# Editing a minibinder against a DinB-like protein

The binder covered a mostly helical surface of its target, a DinB-like domain-containing protein from Bacteroidota, where aromatic and aliphatic side chains lay among charged ones. The 67-residue minibinder met it with two helices, the loop between them and its N-terminus. All structures and binding effects here were computed, so they are plausible estimates rather than measurements.

Target sequence: MPTPETTAAEWWQRGPLEGLLPVFQPSAHAILQARDELMHALTDFPDALLWQPLYGMASVGFHLQHITGVLDRLLTYAQGLSLTNEQLQYLQQEGKADGNQTCSELLFRVSYQVHKTLAAVGKMQADAPELIRTIGRKKIPTTQLGLVFHAAEHMMRHTGQVLVTARVQLELYQQATQKE

Starting binder: FSKKFMKEELRQFKKLVKRILKEKDNSKSSKFTRKEIEEYLEFIGSFYGDDFDESSSSKKSKSKSKK

In silico complex, binder last:
């Protein structure tokens, strides 16, 4: 059982991040909160369990890869840009086992992407948050603010899923090793 | 973003980097993770550190060692 780190307040209680408009603060706080929870829960997660699906649900490795990719892709759309071929290839590879990657490396990439996302929001907020943006080849309409919020929303959803999945995987793993 | 925020985030990252490097000690690891760490450090130095320094445009050579 990981000992909970006694962080006195969650990000939404710690005041605004300097340099971001008020309308972006909830998304930024949610993204940072999700990152903190992933770090706390997964720093010691066994690499061997990264790619094992749980009862038809996605693997821990998938969730970490997907969080990084979703932040990157939604940020690209929020900036008014199209996805690159590299981003599309990454999307296609999410969830495929990679025995050379460790949990620490996946967490590093999540954290790096979080910082890239916050920095880019800080730059693009000079545009109006209501600025119309489109998603994908179908050019589904949305807003700059909507894309940034959806990135936070999506990250939190997957964070919740991965924390439960990782907890169950650890319990099952410990039971299997104790039967020997 | 404030210098305080950046310092706390960098401290957190340094702990993670130390863990990754320790994990690679006993393997023939690629330089891939080192390259990503170097890119991140350059990103932070060029993007957050310089961008958060209050630009006193009259003092272009403002020292990075100042408060």
């Amino acid at each position: 059982m990981p000992t909970p780190e006694t962080t006195a307040a969650e990000w939404w209680q710690r005041g605004p991040l300097e340099g971001l408009l008020p309308v972006f603060q909830p998304s930024a706080h949610a993204i940072l909160q999700a990152r903190d929870e992933l770090m706390h829960a997964l720093t010691d997660f066994p690499d061997a369990l990264l790619w094992q699906p749980l009862y038809g649900m996605a693997s821990v490795g998938f969730h970490l890869q997907h969080i990084t990719g979703v932040l990157d892709r939604l940020l690209t759309y929020a900036q008014g840009l199209s996805l690159t071929n590299e981003q599309l290839q990454y999307l296609q590879q999410e969830g495929k086992a990679d025995g050379n990657q460790t949990c620490s490396e996946l967490l590093f990439r999540v954290s790096y992407q979080v910082h890239k996302t916050l920095a880019a929001v800080g730059k693009m907020q000079a545009d109006a948050p209501e600025l119309i943006r489109t998603i994908g080849r179908k050019k589904i309409p949305t807003t700059q603010l909507g894309l940034v919020f959806h990135a936070a929303e999506h990250m939190m959803r997957h964070t919740g899923q991965v924390l439960v999945t990782a907890r169950v995987q650890l319990e099952l793993y410990q039971q299997a090793t104790q039967k020997e | 973003f404030s210098k305080k925020f950046m310092k706390e985030e960098l401290r957190q990252f340094k702990k993670l980097v130390k863990r990754i490097l320790k994990e690679k000690d006993n393997s023939k690891s690629s330089k891939f993770t080192r390259k990503e760490i170097e890119e991140y450090l350059e990103f932070i130095g060029s993007f957050y550190g310089d961008d958060f320094d209050e630009s006193s445009s009259s003092k272009k050579s403002k020292s990075k060692s100042k408060k």

Each design was made from, and compared with, the baseline, meaning the best design up to that point.

## 1. Phe1→Met and Tyr48→Val

The binder's N-terminal Phe1 lay against target Leu17, Leu20 and Leu118, while Tyr48 in helix 2 hydrogen-bonded to the backbone of target His115. Following both edits, the binder was predicted to bind more strongly and became the baseline.

Met1 touched the same leucines, and Val48 made no lasting contact. Flexible methionine may have suited that greasy patch, and the hydrogen bond seemed dispensable, but neither edit was tested alone.

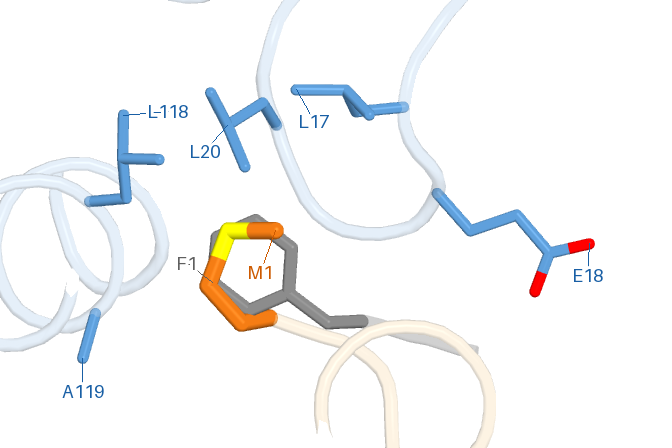
Phe1→Met near target Leu17, Leu20 and Leu118, with the old side chain gray, the new one orange and target residues blue. Dashes in these pictures mark polar contacts in a single prediction; the discussion ignores those that don't recur across predictions.

## 2. Lys31→His and Phe32→Ile

In the binder's connecting loop, Lys31 had no stable partner and Phe32 rested on target Arg109. With these edits, the binder was expected to hold the target more tightly, and both were carried forward.

His31 lay against target Glu105 and hydrogen-bonded to it through its own backbone. Ile32 touched target Glu105, Phe108 and Arg109. The pair probably seated the loop better.

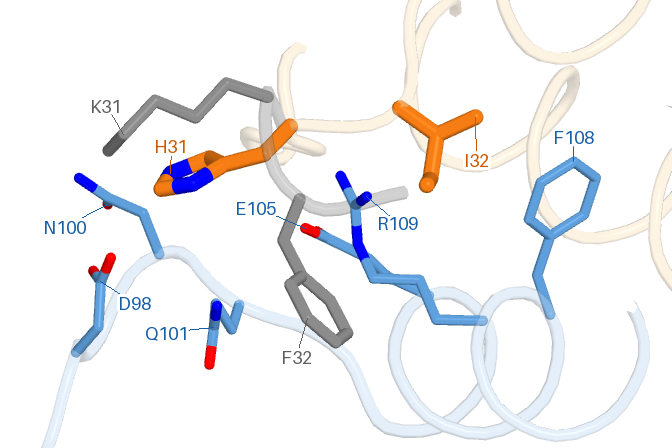
Lys31→His and Phe32→Ile near target Glu105, Phe108 and Arg109, with the old binder overlaid on the new pose.

## 3. Phe5→Met and Ser30→Thr

Phe5 in helix 1 nestled against target Trp11, Leu17 and Leu32, and the loop's Ser30 grazed target Asn100 and Glu105. The computed verdict was that binding worsened, so the baseline stood.

Met5 traded target Leu32 for Arg14, Thr30 only brushed Asn100, and binder Met1 left target Leu118 and Ala119. An aromatic ring may have filled this hydrophobic patch better, although the loop edit could also have contributed.

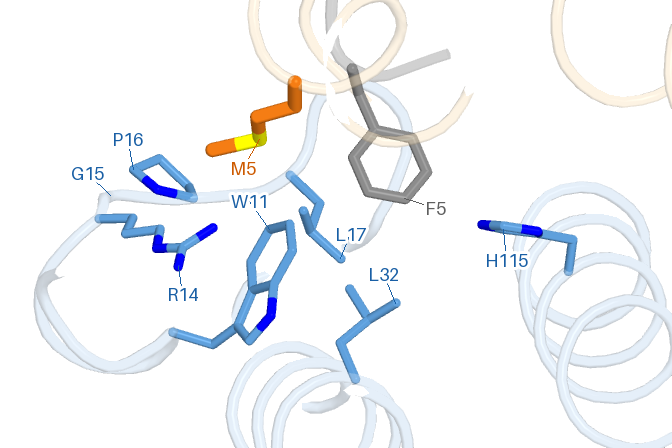
Phe5→Met near target Trp11, Arg14, Leu17 and Leu32.

## 4. Leu16→Tyr

Leu16 in helix 1 contacted target Met39, Leu107 and Phe108. For the tyrosine variant, predicted binding strength grew, and it became the baseline.

Tyr16 stayed against Met39 and Phe108 and added a hydrogen bond to the Phe108 backbone. Its ring likely preserved the nonpolar packing while its hydroxyl supplied a polar anchor. Farther away, binder Met1 and Ser2 gained hydrogen bonds to the backbone of target Gly19 and Glu18.

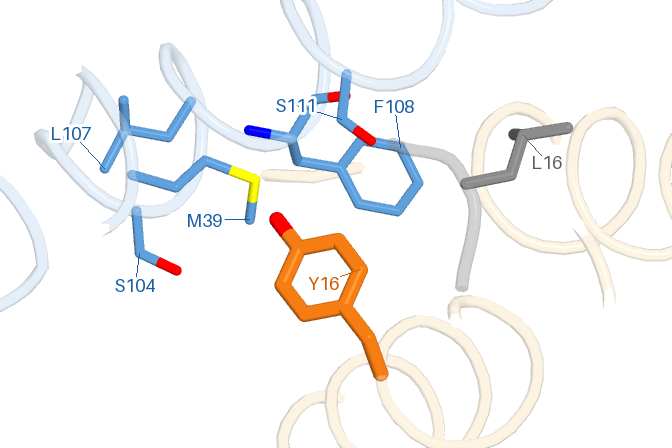
Leu16→Tyr near target Met39, Leu107 and Phe108, with the old binder overlaid on the new pose.

## 5. Arg11→Lys and Gln12→Leu

Neither of these helix 1 residues touched the target consistently. Adding the two edits made modelled binding far weaker, and they were dropped.

The replacements found no partners either. The N-terminal hydrogen bonds to target Glu18 and Gly19 disappeared, but contacts at the edited positions did not explain the loss.

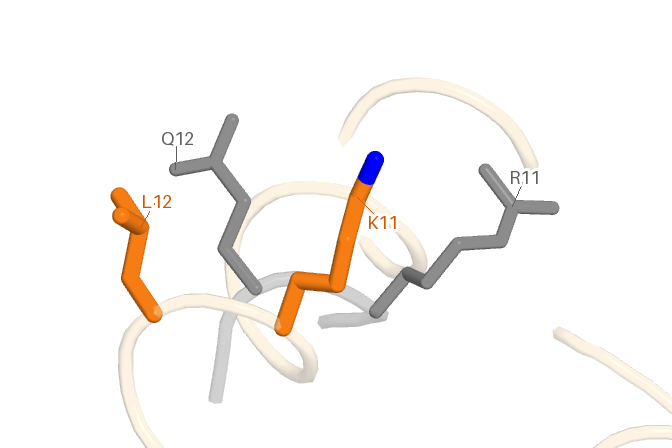
Arg11→Lys and Gln12→Leu, with no target residue near enough to show.

## 6. Glu54→Ala

Glu54, in the binder's tail beyond helix 2, had no regular contact with the target. Following the edit, the binder was predicted to bind about as strongly as before, and the baseline kept Glu54.

Ala54 was equally uninvolved, suggesting that this charge mattered little to the interface.

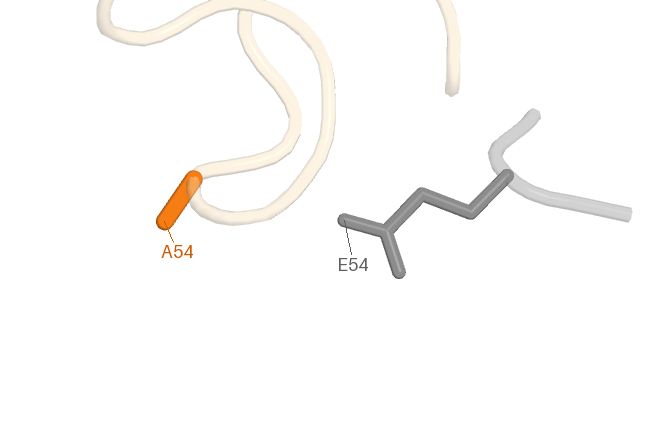
Glu54→Ala, with the old binder overlaid on the new pose and no target residue near enough to show.

## 7. His31→Tyr

His31 in the connecting loop now leaned on target Asn100 and hydrogen-bonded to its backbone. With tyrosine there, the binder was expected to bind more tightly, and the edit joined the baseline.

Tyr31 hydrogen-bonded to target Gln65 and Arg109 and lay against Gln101, Glu105, Leu106 and Arg109. Its backbone also bonded to Arg109, while binder Ser29 took up hydrogen bonds to Asn100 and Glu105. The longer, hydroxyl-tipped side chain probably reached partners that histidine could not.

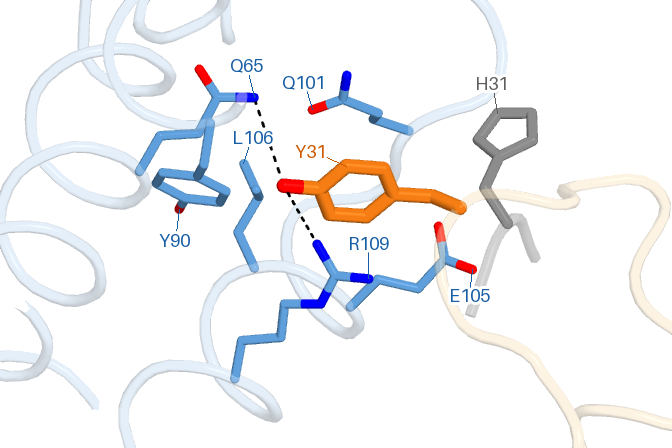
His31→Tyr near target Gln65, Gln101, Glu105, Leu106 and Arg109, with the old binder overlaid on the new pose.

## 8. Ile37→Val and Glu39→Thr

In helix 2, Ile37 pressed against target Phe108 and Glu39 skimmed target Tyr112. The modelled verdict was much worse binding, and neither edit was kept.

Val37 scarcely reached Phe108, and Thr39 remained marginal. Removing a carbon may have loosened the packing on that ring, and threonine tends to favor helices less than glutamate does. The two effects could not be separated.

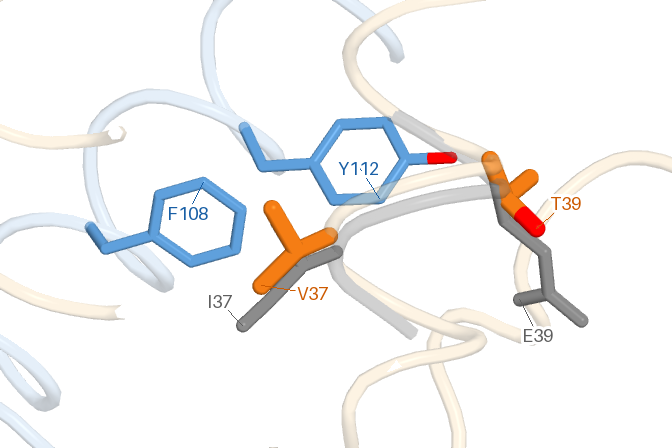
Ile37→Val and Glu39→Thr near target Phe108 and Tyr112.

## 9. Gln12→Leu

Gln12 in helix 1, still without a steady partner, was edited alone this time. For this variant, predicted binding strength shrank sharply, so glutamine stayed.

Leu12 only grazed target Arg35. Binder Met6 lost target Leu118 and Ala119, and binder Leu10 lost target His115. An exposed hydrophobic side chain may have changed how the helix settled, though the cause was unclear. This edit could also have accounted for the outcome of design 5.

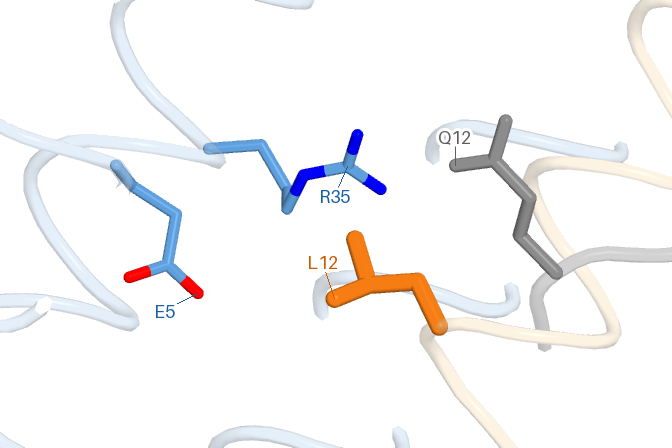
Gln12→Leu near target Glu5 and Arg35.

## 10. Arg11→Lys and Arg19→Glu

Neither helix 1 arginine had a persistent target contact in the baseline. Adding these edits was predicted to weaken binding greatly, and both were discarded.

The binder could not be placed reliably, leaving no contacts to interpret. Arg19 had formed a salt bridge with target Asp44 in some earlier designs, so glutamate might have been repelled there. A cost from Lys11 could not be excluded.

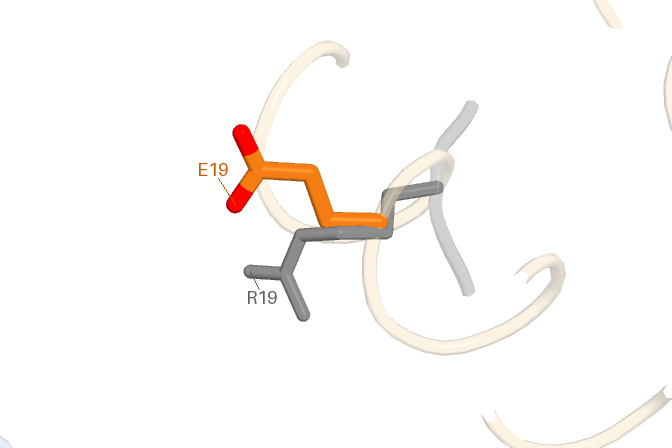
Arg19→Glu, with no target residue near enough to show.

## 11. Glu36→Arg

Glu36 in helix 2 rested on target Phe108 and formed a salt bridge with target Arg109. Following the charge reversal, the binder was predicted to bind far more weakly, and the baseline was unchanged.

No trustworthy pose emerged. The likely cause was that two positive charges now faced each other where opposite ones had paired.

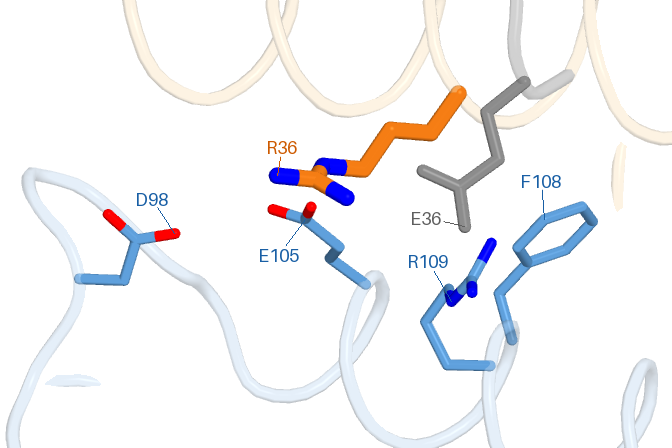
Glu36→Arg near target Glu105, Phe108 and Arg109.

## 12. Tyr40→Lys

Tyr40 in helix 2 lay against target Phe108, Ser111 and Tyr112 and hydrogen-bonded to Ser111 and His115. After the edit, the binder was expected to bind much less tightly, so tyrosine was retained.

Lys40 still touched Phe108 and Tyr112, but the hydrogen bonds vanished and the binder shifted. A flexible, charged chain apparently could not replace a rigid ring with a well-placed hydroxyl.

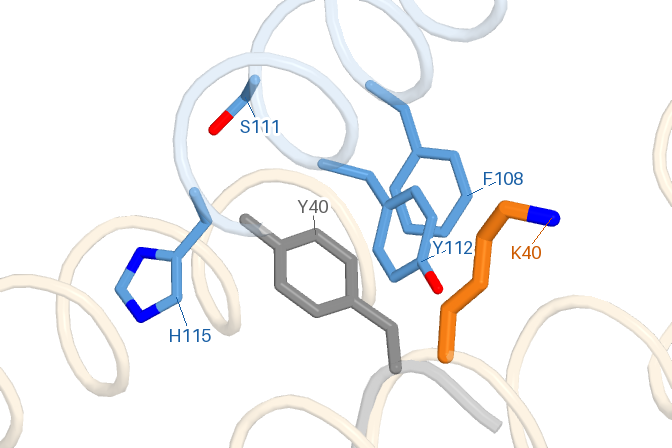
Tyr40→Lys near target Phe108, Ser111, Tyr112 and His115.

## 13. Ile44→Leu and Ser46→Glu

Both helix 2 residues lacked stable target contacts. The computed verdict on the pair was that binding worsened greatly, and the baseline stood.

Leu44 reached target His115, while Glu46 stayed unengaged. Binder Leu10 lost His115, and Met6 lost Leu118 and Ala119. Leu44 may have displaced Leu10, but the same losses accompanied unrelated edits, so they offered only a weak explanation.

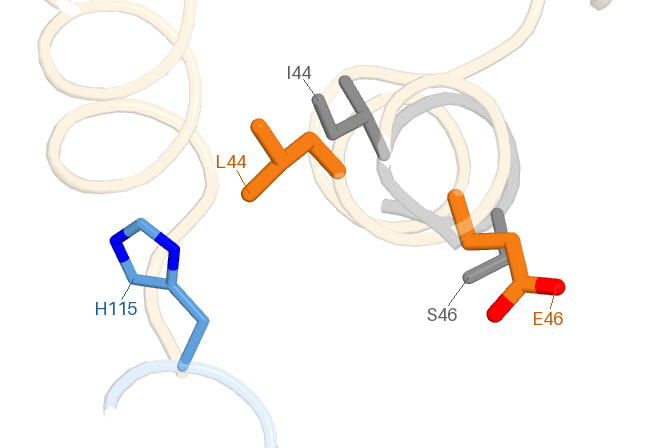
Ile44→Leu and Ser46→Glu near target His115.

## 14. Phe47→Gln

Phe47, near the end of helix 2, covered target Ala119. For the glutamine variant, modelled binding strength fell steeply, and the edit was set aside.

Gln47 made only glancing contact with Ala119. A polar amide was probably a poor substitute for a broad nonpolar ring over that methyl group.

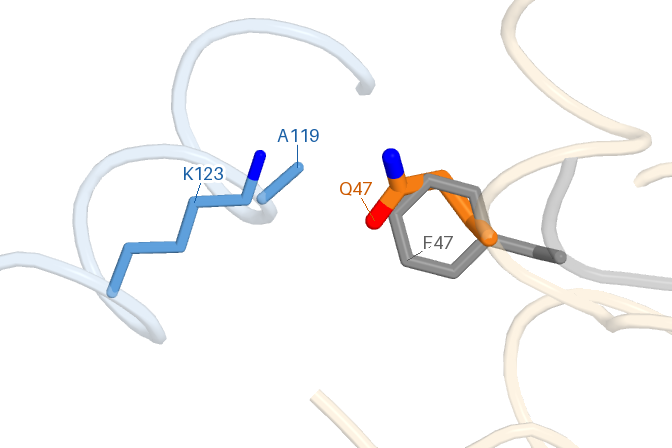
Phe47→Gln near target Ala119 and Lys123.

## 15. Phe43→Leu and Asp51→Thr

Phe43 in helix 2 spanned target Tyr112, His115, Lys116 and Ala119, whereas Asp51 in the tail had no lasting partner. Adding both edits made predicted binding far weaker, and neither was adopted.

Leu43 no longer reached Ala119, Thr51 made no stable contact, and the binder moved on the target. The smaller side chain at position 43 seemed the likelier cause, although it was not tested alone.

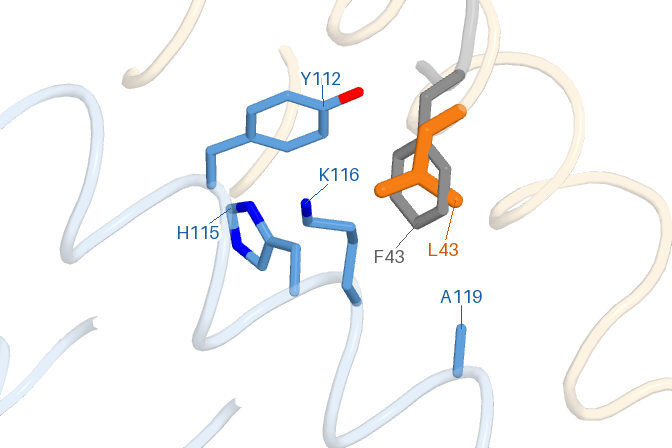
Phe43→Leu near target Tyr112, His115, Lys116 and Ala119.

## The best design

Design 7 was the best overall, carrying Phe1→Met, Leu16→Tyr, Lys31→Tyr (by way of histidine), Phe32→Ile and Tyr48→Val. It was predicted to bind far better than the starting binder, with a confidently modelled interface.

Final binder: MSKKFMKEELRQFKKYVKRILKEKDNSKSSYITRKEIEEYLEFIGSFVGDDFDESSSSKKSKSKSKK

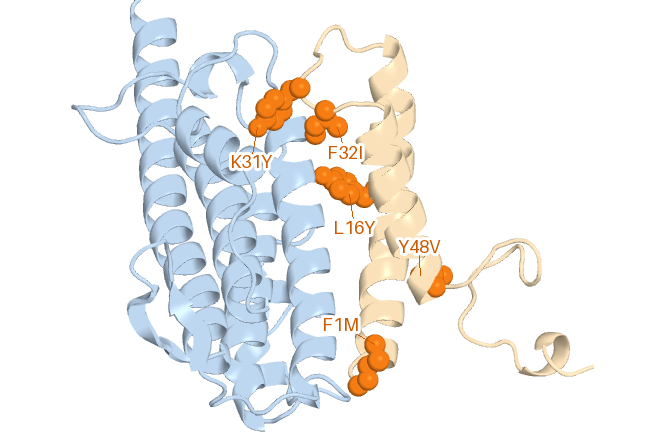
The final complex, with the target pale blue, the binder pale orange and side chains that differ from the start as orange spheres.

## What this target wanted from a binder

The predictions favored nonpolar coverage of the target helix running through Phe108, Tyr112, His115 and Ala119. Binder Ile20, Ile32 and Ile37 gathered around Phe108, while Met6, Leu10, Phe13, Phe43 and Phe47 covered the later turns. Binder Phe5 sat on target Trp11 and Leu17. Tyrosine was preferred at binder positions 16, 31 and 40, where it combined packing with hydrogen bonds. Acidic side chains at positions 9 and 36 paired with target Arg35 and Arg109.

The predictions disfavored arginine at binder position 36, lysine at 40, glutamine at 47 and leucine at 12, even though Gln12 had no steady contact. Paired edits argued less firmly against shrinking Phe5, Ile37 or Phe43, making position 19 acidic, or altering Ile44 and Ser46.